Design review of a minibinder against a Herpetosiphon YtkA-like protein

A loop methionine, touched by two binder helices at once, marked the site on the target, a YtkA-like domain-containing protein from Herpetosiphon. Around it lay more methionines, a histidine and, on a strand, an aspartate. The effect of each edit on binding was judged from computed structures of the complex and the scoring of their interfaces, not from measurement.

Target sequence: MLRYTQLILLSLILVSLLGCSRTPSDDPRLNISLEQTPSTMAVQTIVLSISDGATPLENAKVQIEATMTHAGMPSQIVQLEPLGAGKYQANIDFSMLGEWVLIVNVTESNGAVMQRTLPAFNIQ

Starting binder, 68 residues: DLREIRRIADEKDVREALRELQERYFYYQDRVQEAKAAGRAGSAEARRDKRRAERIYALAKELVRRLQ

Here is the predicted structure of the unmutated complex.
């Protein structure tokens, strides 16, 4: 017969494990580059090139969360359309001057997910 | 208030209207972040400032599309 304290302790451990898996990790295997750094306040086209080593990453689901480094800025979340050859495209509204960051989420066809924050850049 | 900024965009310069919106946006957003840090995110004042910031941001997104 199990003691109630053992059941309570086991339940707490289980809940803790579930909480630890909420954030996708980076995957340094993937190369992600931004073809042209945005610089002006406008709706701008963003193109990412993604590769696994030298091999273009095809057929991934790619999402960008565009936001400013200023606290509390709402995120603009967009899905990128594949262009082929590991390239992915979307339009992003750069409606505010200052420092921006793009957070890239990649979901591969096998279900693997990763997240990477690209270097910050300034919109003027 | 926002009607005057919208009028500036229509009659003068969309970029000037966006600069005006940005100044107001950061004013209210900074107040919202300060209230959150102080545990007052649920106060009536913080909620009002948040709604104002949201309306300003929505207008900025609308206006930036006129630059293309």
């Amino acid at each position: 017969m199990l003691r109630y304290t053992q059941l309570i302790l086991l339940s707490l451990i289980l809940v803790s494990l579930l909480g630890c898996s909420r954030t996708p990790s980076d995957d340094p295997r993937l190369n992600i580059s931004l073809e042209q750094t945005p610089s002006t306040m406008a709706v701008q086209t963003i193109v990412l090139s993604i590769s696994d080593g030298a091999t273009p990453l095809e057929n991934a689901k790619v999402q960008i969360e565009a936001t400013m480094t200023h606290a509390g800025m709402p995120s603009q979340i967009v899905q990128l359309e594949p262009l082929g050859a590991g390239k992915y495209q979307a339009n992003i509204d750069f409606s505010m001057l200052g420092e921006w960051v793009l957070i890239v989420n990649v979901t591969e066809s096998n279900g693997a997910v990763m997240q990477r924050t690209l270097p910050a850049f300034n919109i003027q | 208030d926002l009607r005057e900024i919208r009028r500036i965009a229509d009659e003068k310069d969309v970029r000037e209207a966006l600069r005006e919106l940005q100044e107001r946006y950061f004013y209210y957003q900074d107040r919202v972040q300060e209230a959150k840090a102080a545990g007052r995110a649920g106060s009536a004042e913080a909620r009002r400032d948040k709604r104002r910031a949201e309306r300003i941001y929505a207008l900025a997104k609308e206006l930036v599309r006129r630059l293309q």

In the starting model, binder helix 2 lay along the target loops carrying H70 to M73 and M96 to L97. Helix 3 reached from target P74 and M96 to the strand residues A42, V43 and D93. Each variant was compared with the reference, the best design up to that point.

The edit A60→K, in helix 3, made predicted affinity fall steeply. The alanine had only grazed target S95 and M96, and with lysine the binder could not be placed reliably. A light contact need not mean spare room, and a long, charged side chain probably did not fit so close to this loop.

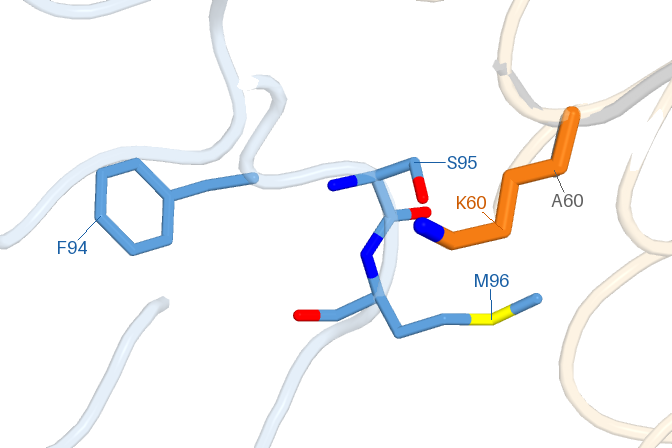
A60→K laid onto the earlier pose near target F94, S95 and M96, with the old side chain gray, the new one orange and target residues blue. The close-ups each come from a single predicted structure, whose polar contacts are dashed; only those that persist from model to model count as bonds in the text.

Q22→N, in helix 2, was predicted to stabilize the complex and was carried forward. Glutamine had rested against target M96 and L97 and hydrogen-bonded to the L97 backbone. Asparagine kept all of this and added a bond to the backbone of target S95. Elsewhere, binder F26 gained contact with target M73, and binder K61 with target D93. Being one methylene shorter apparently put the amide at a better distance from the loop's main chain.

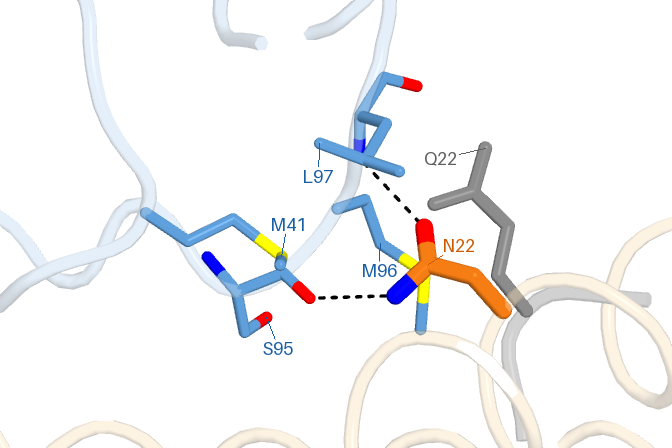
Q22→N with target M41, S95, M96 and L97.

Further along helix 2, Q29→M was predicted to be tolerated, with no real change in rank, so the reference stood. A hydrogen bond to the backbone of target G72 gave way to nonpolar contact with the same glycine, seemingly an even trade.

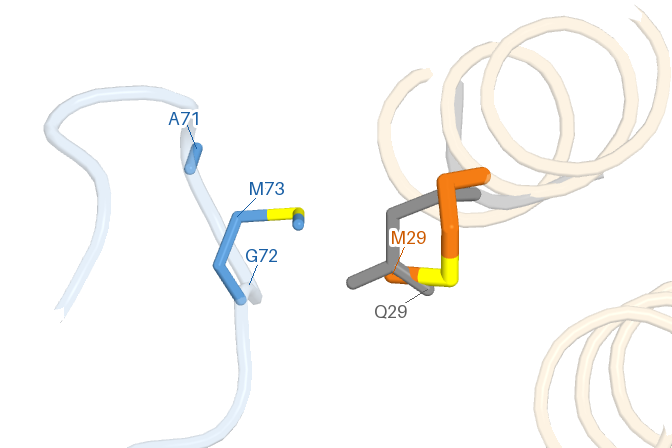
Q29→M beside target A71, G72 and M73.

The helix 3 edit V64→P was predicted to be severely damaging. Valine had nestled against target A42, D93 and S95, whereas the proline variant gave no trustworthy model of the complex. Proline lacks the backbone amide hydrogen that a helix uses, so it may have distorted this stretch as well as removing the valine's fit.

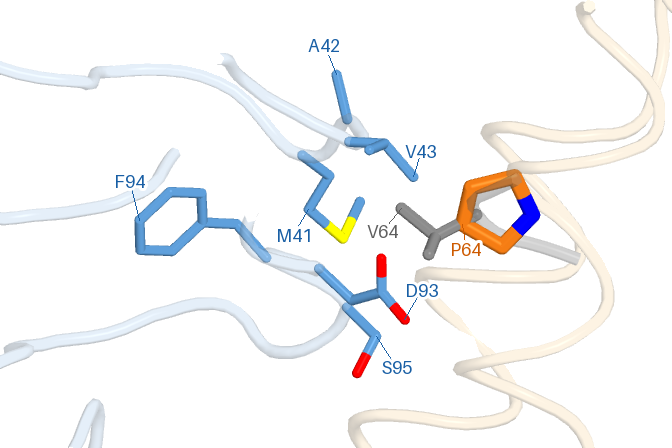
V64→P overlaid on the earlier pose, among target A42, V43, D93 and S95.

With D30→Q in helix 2, the design ranked far worse. The aspartate had hydrogen-bonded to target H70, and after the edit the binding mode was uncertain. A short carboxylate is a good partner for a histidine ring. Glutamine is both neutral and longer, and either difference could have been responsible.

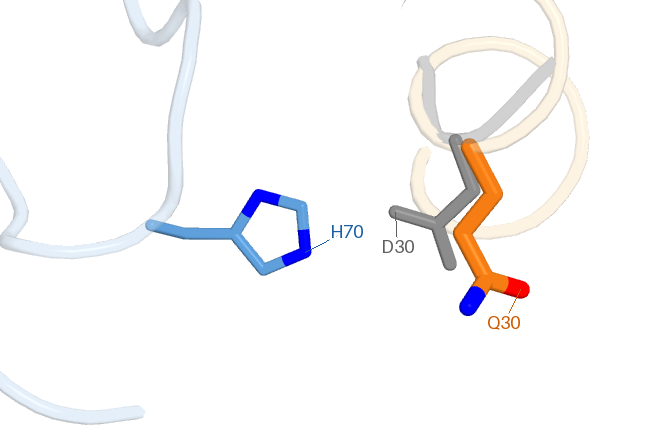
D30→Q superimposed on the earlier pose, next to target H70.

R65→Y, near the end of helix 3, was expected to reduce affinity greatly. Arginine had lain against target V43 while forming a salt bridge with target D93. No dependable pose emerged for tyrosine, whose rigid, uncharged ring presumably could not serve both roles.

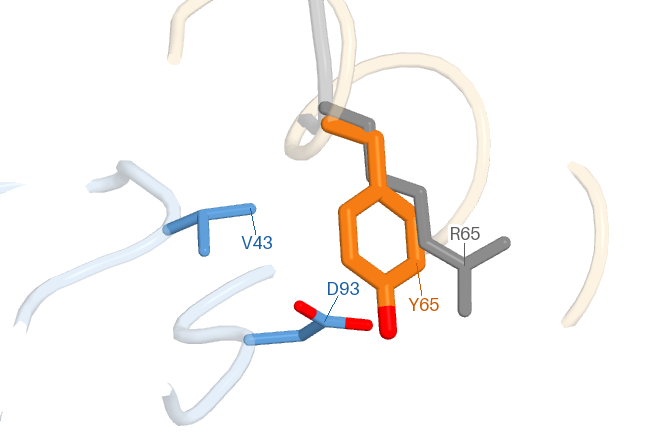
R65→Y set onto the earlier pose, with target V43 and D93.

Predicted affinity fell sharply with Y57→L in helix 3. Leucine still touched target P74 and M96, as tyrosine had, although binder K61 lost its contact with target D93. The unchanged partners at position 57 explain little on their own. Aromatic rings pack well against proline and methionine, so the quality of the contact may have suffered.

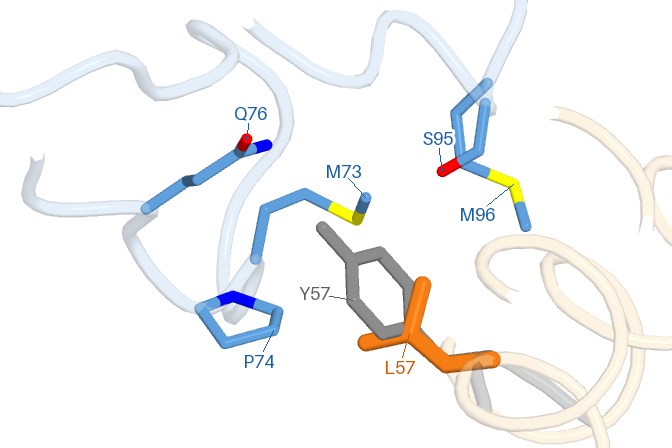
Y57→L with target M73, P74, Q76 and M96.

At the same position, Y57→V was predicted to destabilize the complex strongly, and the binder found no convincing placement. Valine is probably too short to span target P74 and M96 as the ring did, and its branching close to the backbone is also less suited to a helix.

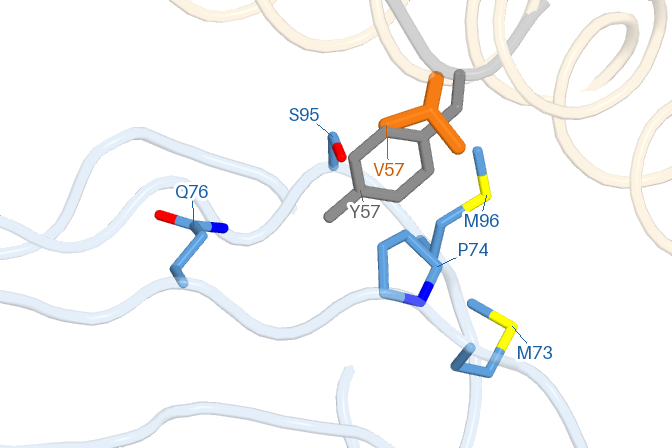
Y57→V laid onto the earlier pose, near target P74, S95 and M96.

Back in helix 2, N22→L ranked far worse than the reference and left the pose in doubt. Leucine is close to asparagine in size, but its side chain cannot hydrogen-bond to the backbone of target S95 or L97. Despite the greasy side chains of target M96 and L97, this spot appeared to need a polar partner for the main chain.

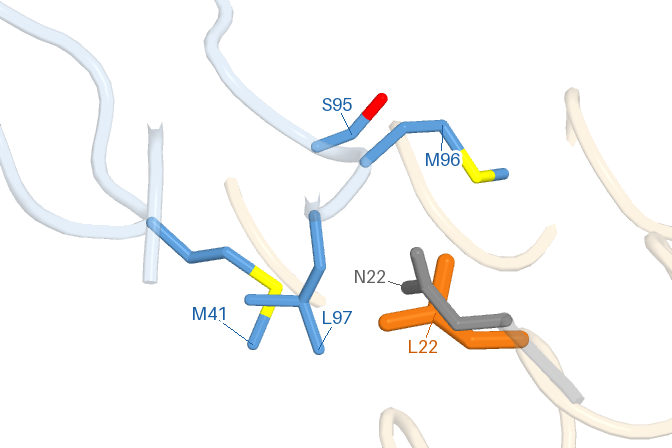
N22→L overlaid on the earlier pose, beside target S95, M96 and L97.

K61→R, in helix 3, was expected to enhance affinity, and this variant became the reference. Lysine had simply touched target D93. Arginine formed a salt bridge with it and also reached target Q76. Its longer reach and broad guanidinium group plausibly let it engage both strand residues together.

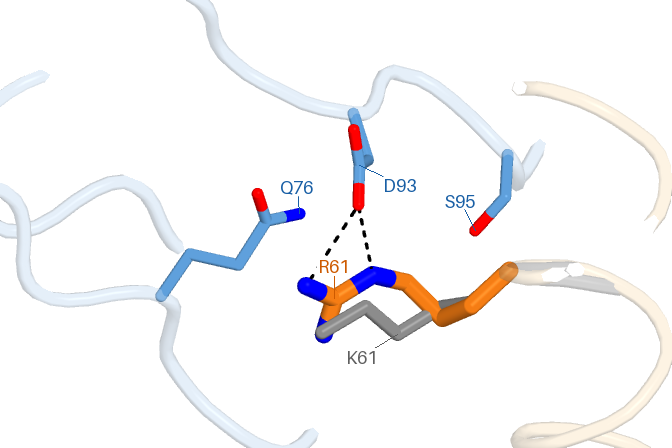
K61→R with target Q76, D93 and S95.

The helix 2 edit F26→I was predicted to be damaging. Phenylalanine had leaned on target H70 and M73, while isoleucine made no consistent contact with the target. Hydrophobicity alone seemed insufficient without the reach and flat face of the ring.

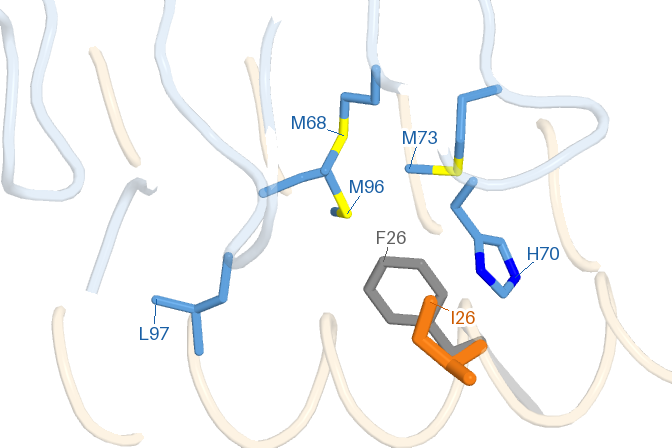
F26→I near target M68, H70 and M73.

For Y57→R, predicted affinity fell a long way, and the complex could not be modelled with confidence. Arginine has ample length, but it would bring a charge to the nonpolar surface of target P74 and M96, where shedding its water is likely to be costly.

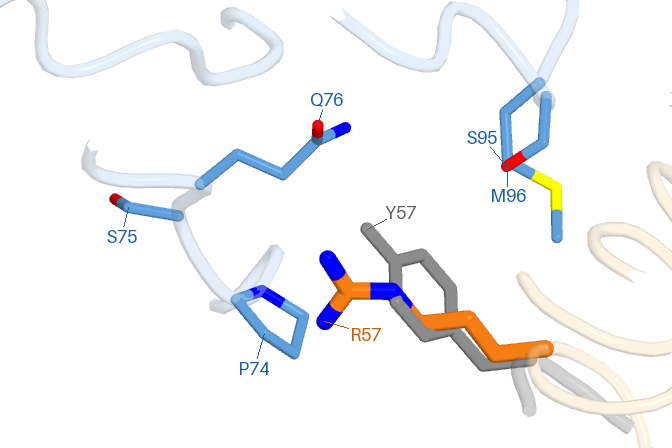
Y57→R superimposed on the earlier pose, with target P74, Q76 and M96.

Y57→L, now made in the reference containing R61, again ranked far worse. This time leucine held on to target M96 but no longer reached target P74. The arginine one helical turn away evidently did not compensate for the missing ring.

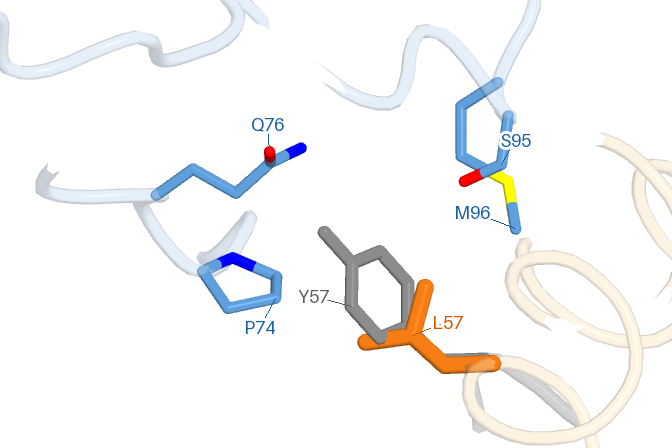
Y57→L beside target P74, Q76, S95 and M96.

The edit Y57→M was predicted to be highly damaging. Methionine preserved contact with target P74 and M96, yet binder R61 lost its hold on target Q76 and D93, salt bridge included. Together with the leucine, valine and arginine variants, this suggested that the shape of tyrosine mattered, and that it may also help seat the neighboring part of helix 3. No variant separated the role of its ring from that of its hydroxyl.

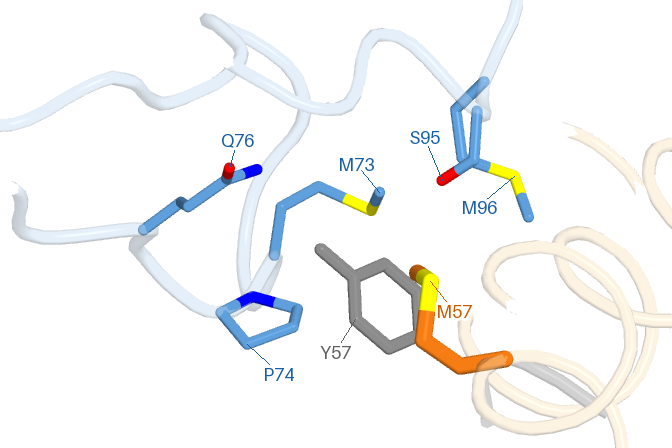
Y57→M among target M73, P74, Q76 and M96.

R61→Y was expected to reduce affinity. Tyrosine still touched target D93 and hydrogen-bonded to it, but the salt bridge and the contact with target Q76 were gone. Those losses may have contributed, or the stiff ring may have fitted this spot less comfortably.

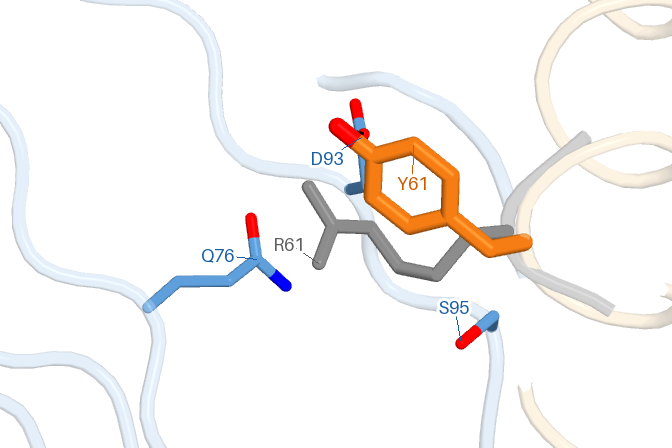
R61→Y facing target Q76, D93 and S95.

The variant V64→L ranked worse. Leucine kept valine's partners, target A42, D93 and S95, and added target M41, V43 and F94. Binder F26 gained contact with target M96, and binder Q68 took over from binder R65 against target V43. The wider footprint did not help, perhaps because the extra bulk shifted the way the helix sat.

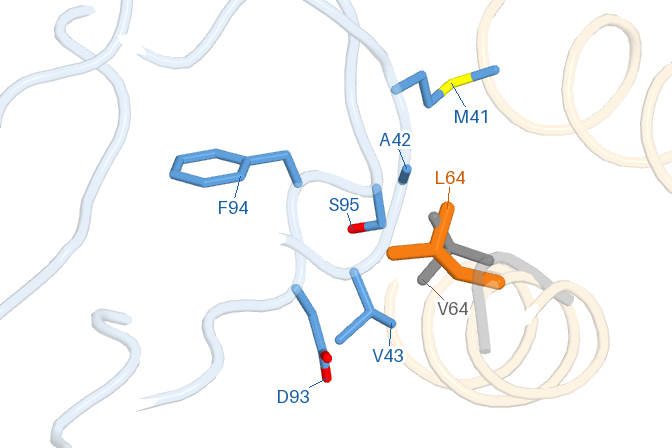
V64→L surrounded by target M41, A42, V43, D93, F94 and S95.

Predicted affinity rose with Q29→N in helix 2, and the edit joined the reference. The side chain's hydrogen bond moved from the backbone of target G72 to that of target A71, while asparagine also lay against G72. Glutamine had offered a bond and methionine had offered packing, so the shorter amide may have gained by providing both.

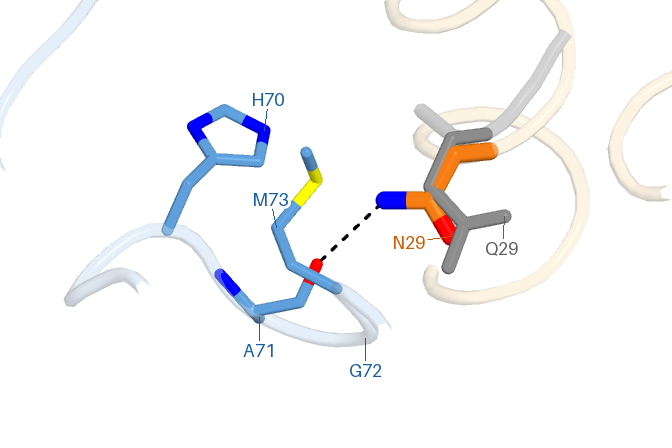
Q29→N along target H70, A71, G72 and M73.

V64→Y was predicted to destabilize the complex severely. Tyrosine retained valine's partners, touched target M41 and hydrogen-bonded to target D93, while binder R19 and F26 picked up target L97 and M68, respectively. However, backbone hydrogen bonds from binder R15 to target M41 and from binder N22 to target S95 disappeared, and binder Y57 left target P74. The large ring seems to have displaced the binder at the expense of better contacts elsewhere.

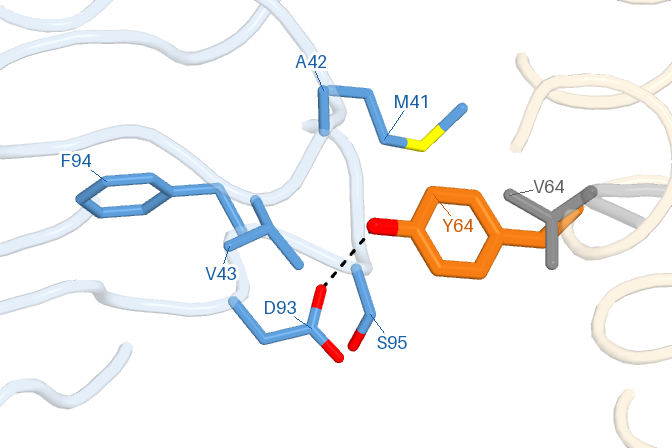
V64→Y with the old binder laid onto the new pose, near target M41, A42, D93 and S95.

R61→I left predicted affinity about level and was not carried forward. Isoleucine touched only target D93, with no salt bridge or contact to target Q76, and binder V64 lost its own contact with D93. The contacts do not explain why this was tolerated when tyrosine was not, and they caution against crediting arginine's advantage to the salt bridge alone.

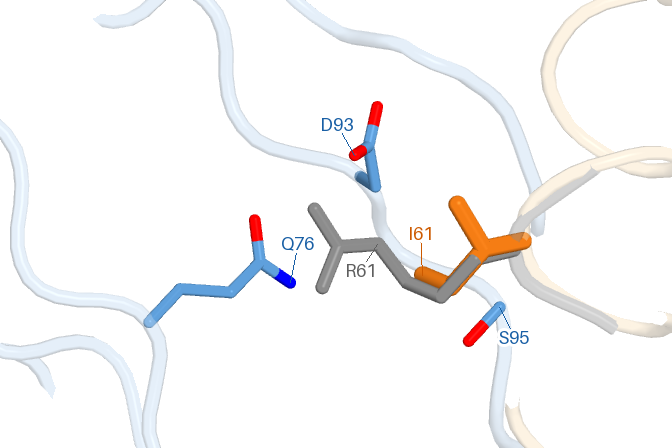
R61→I next to target Q76, D93 and S95.

The best design overall combined Q22→N, K61→R and Q29→N. It ranked far better than the start, and its interface was predicted with confidence.

Final binder sequence: DLREIRRIADEKDVREALRELNERYFYYNDRVQEAKAAGRAGSAEARRDKRRAERIYALARELVRRLQ

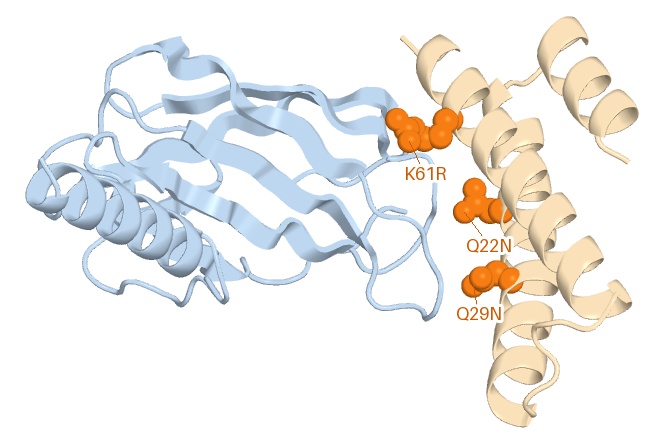
The whole final complex, with the target pale blue, the binder pale orange and the side chains that differ from the start as orange spheres.

On binder helix 2, the predictions favored short polar side chains against the target's loops: asparagine at 22 for the backbone of target S95 and L97, asparagine at 29 for target A71 and G72, and aspartate at 30 for target H70. They favored aromatic rings over the nonpolar patches, with phenylalanine at 26 against target H70 and M73 and, on helix 3, tyrosine at 57 against target P74 and M96. Further along that helix they preferred a small alanine at 60, a compact valine at 64 and arginines at 61 and 65 beside target D93, although isoleucine served about as well at 61. They disfavored replacing either ring with a non-aromatic side chain, as well as leucine at 22, glutamine at 30, lysine at 60, tyrosine at 61 or 65, and proline or added bulk at 64, even when that bulk touched more of the target.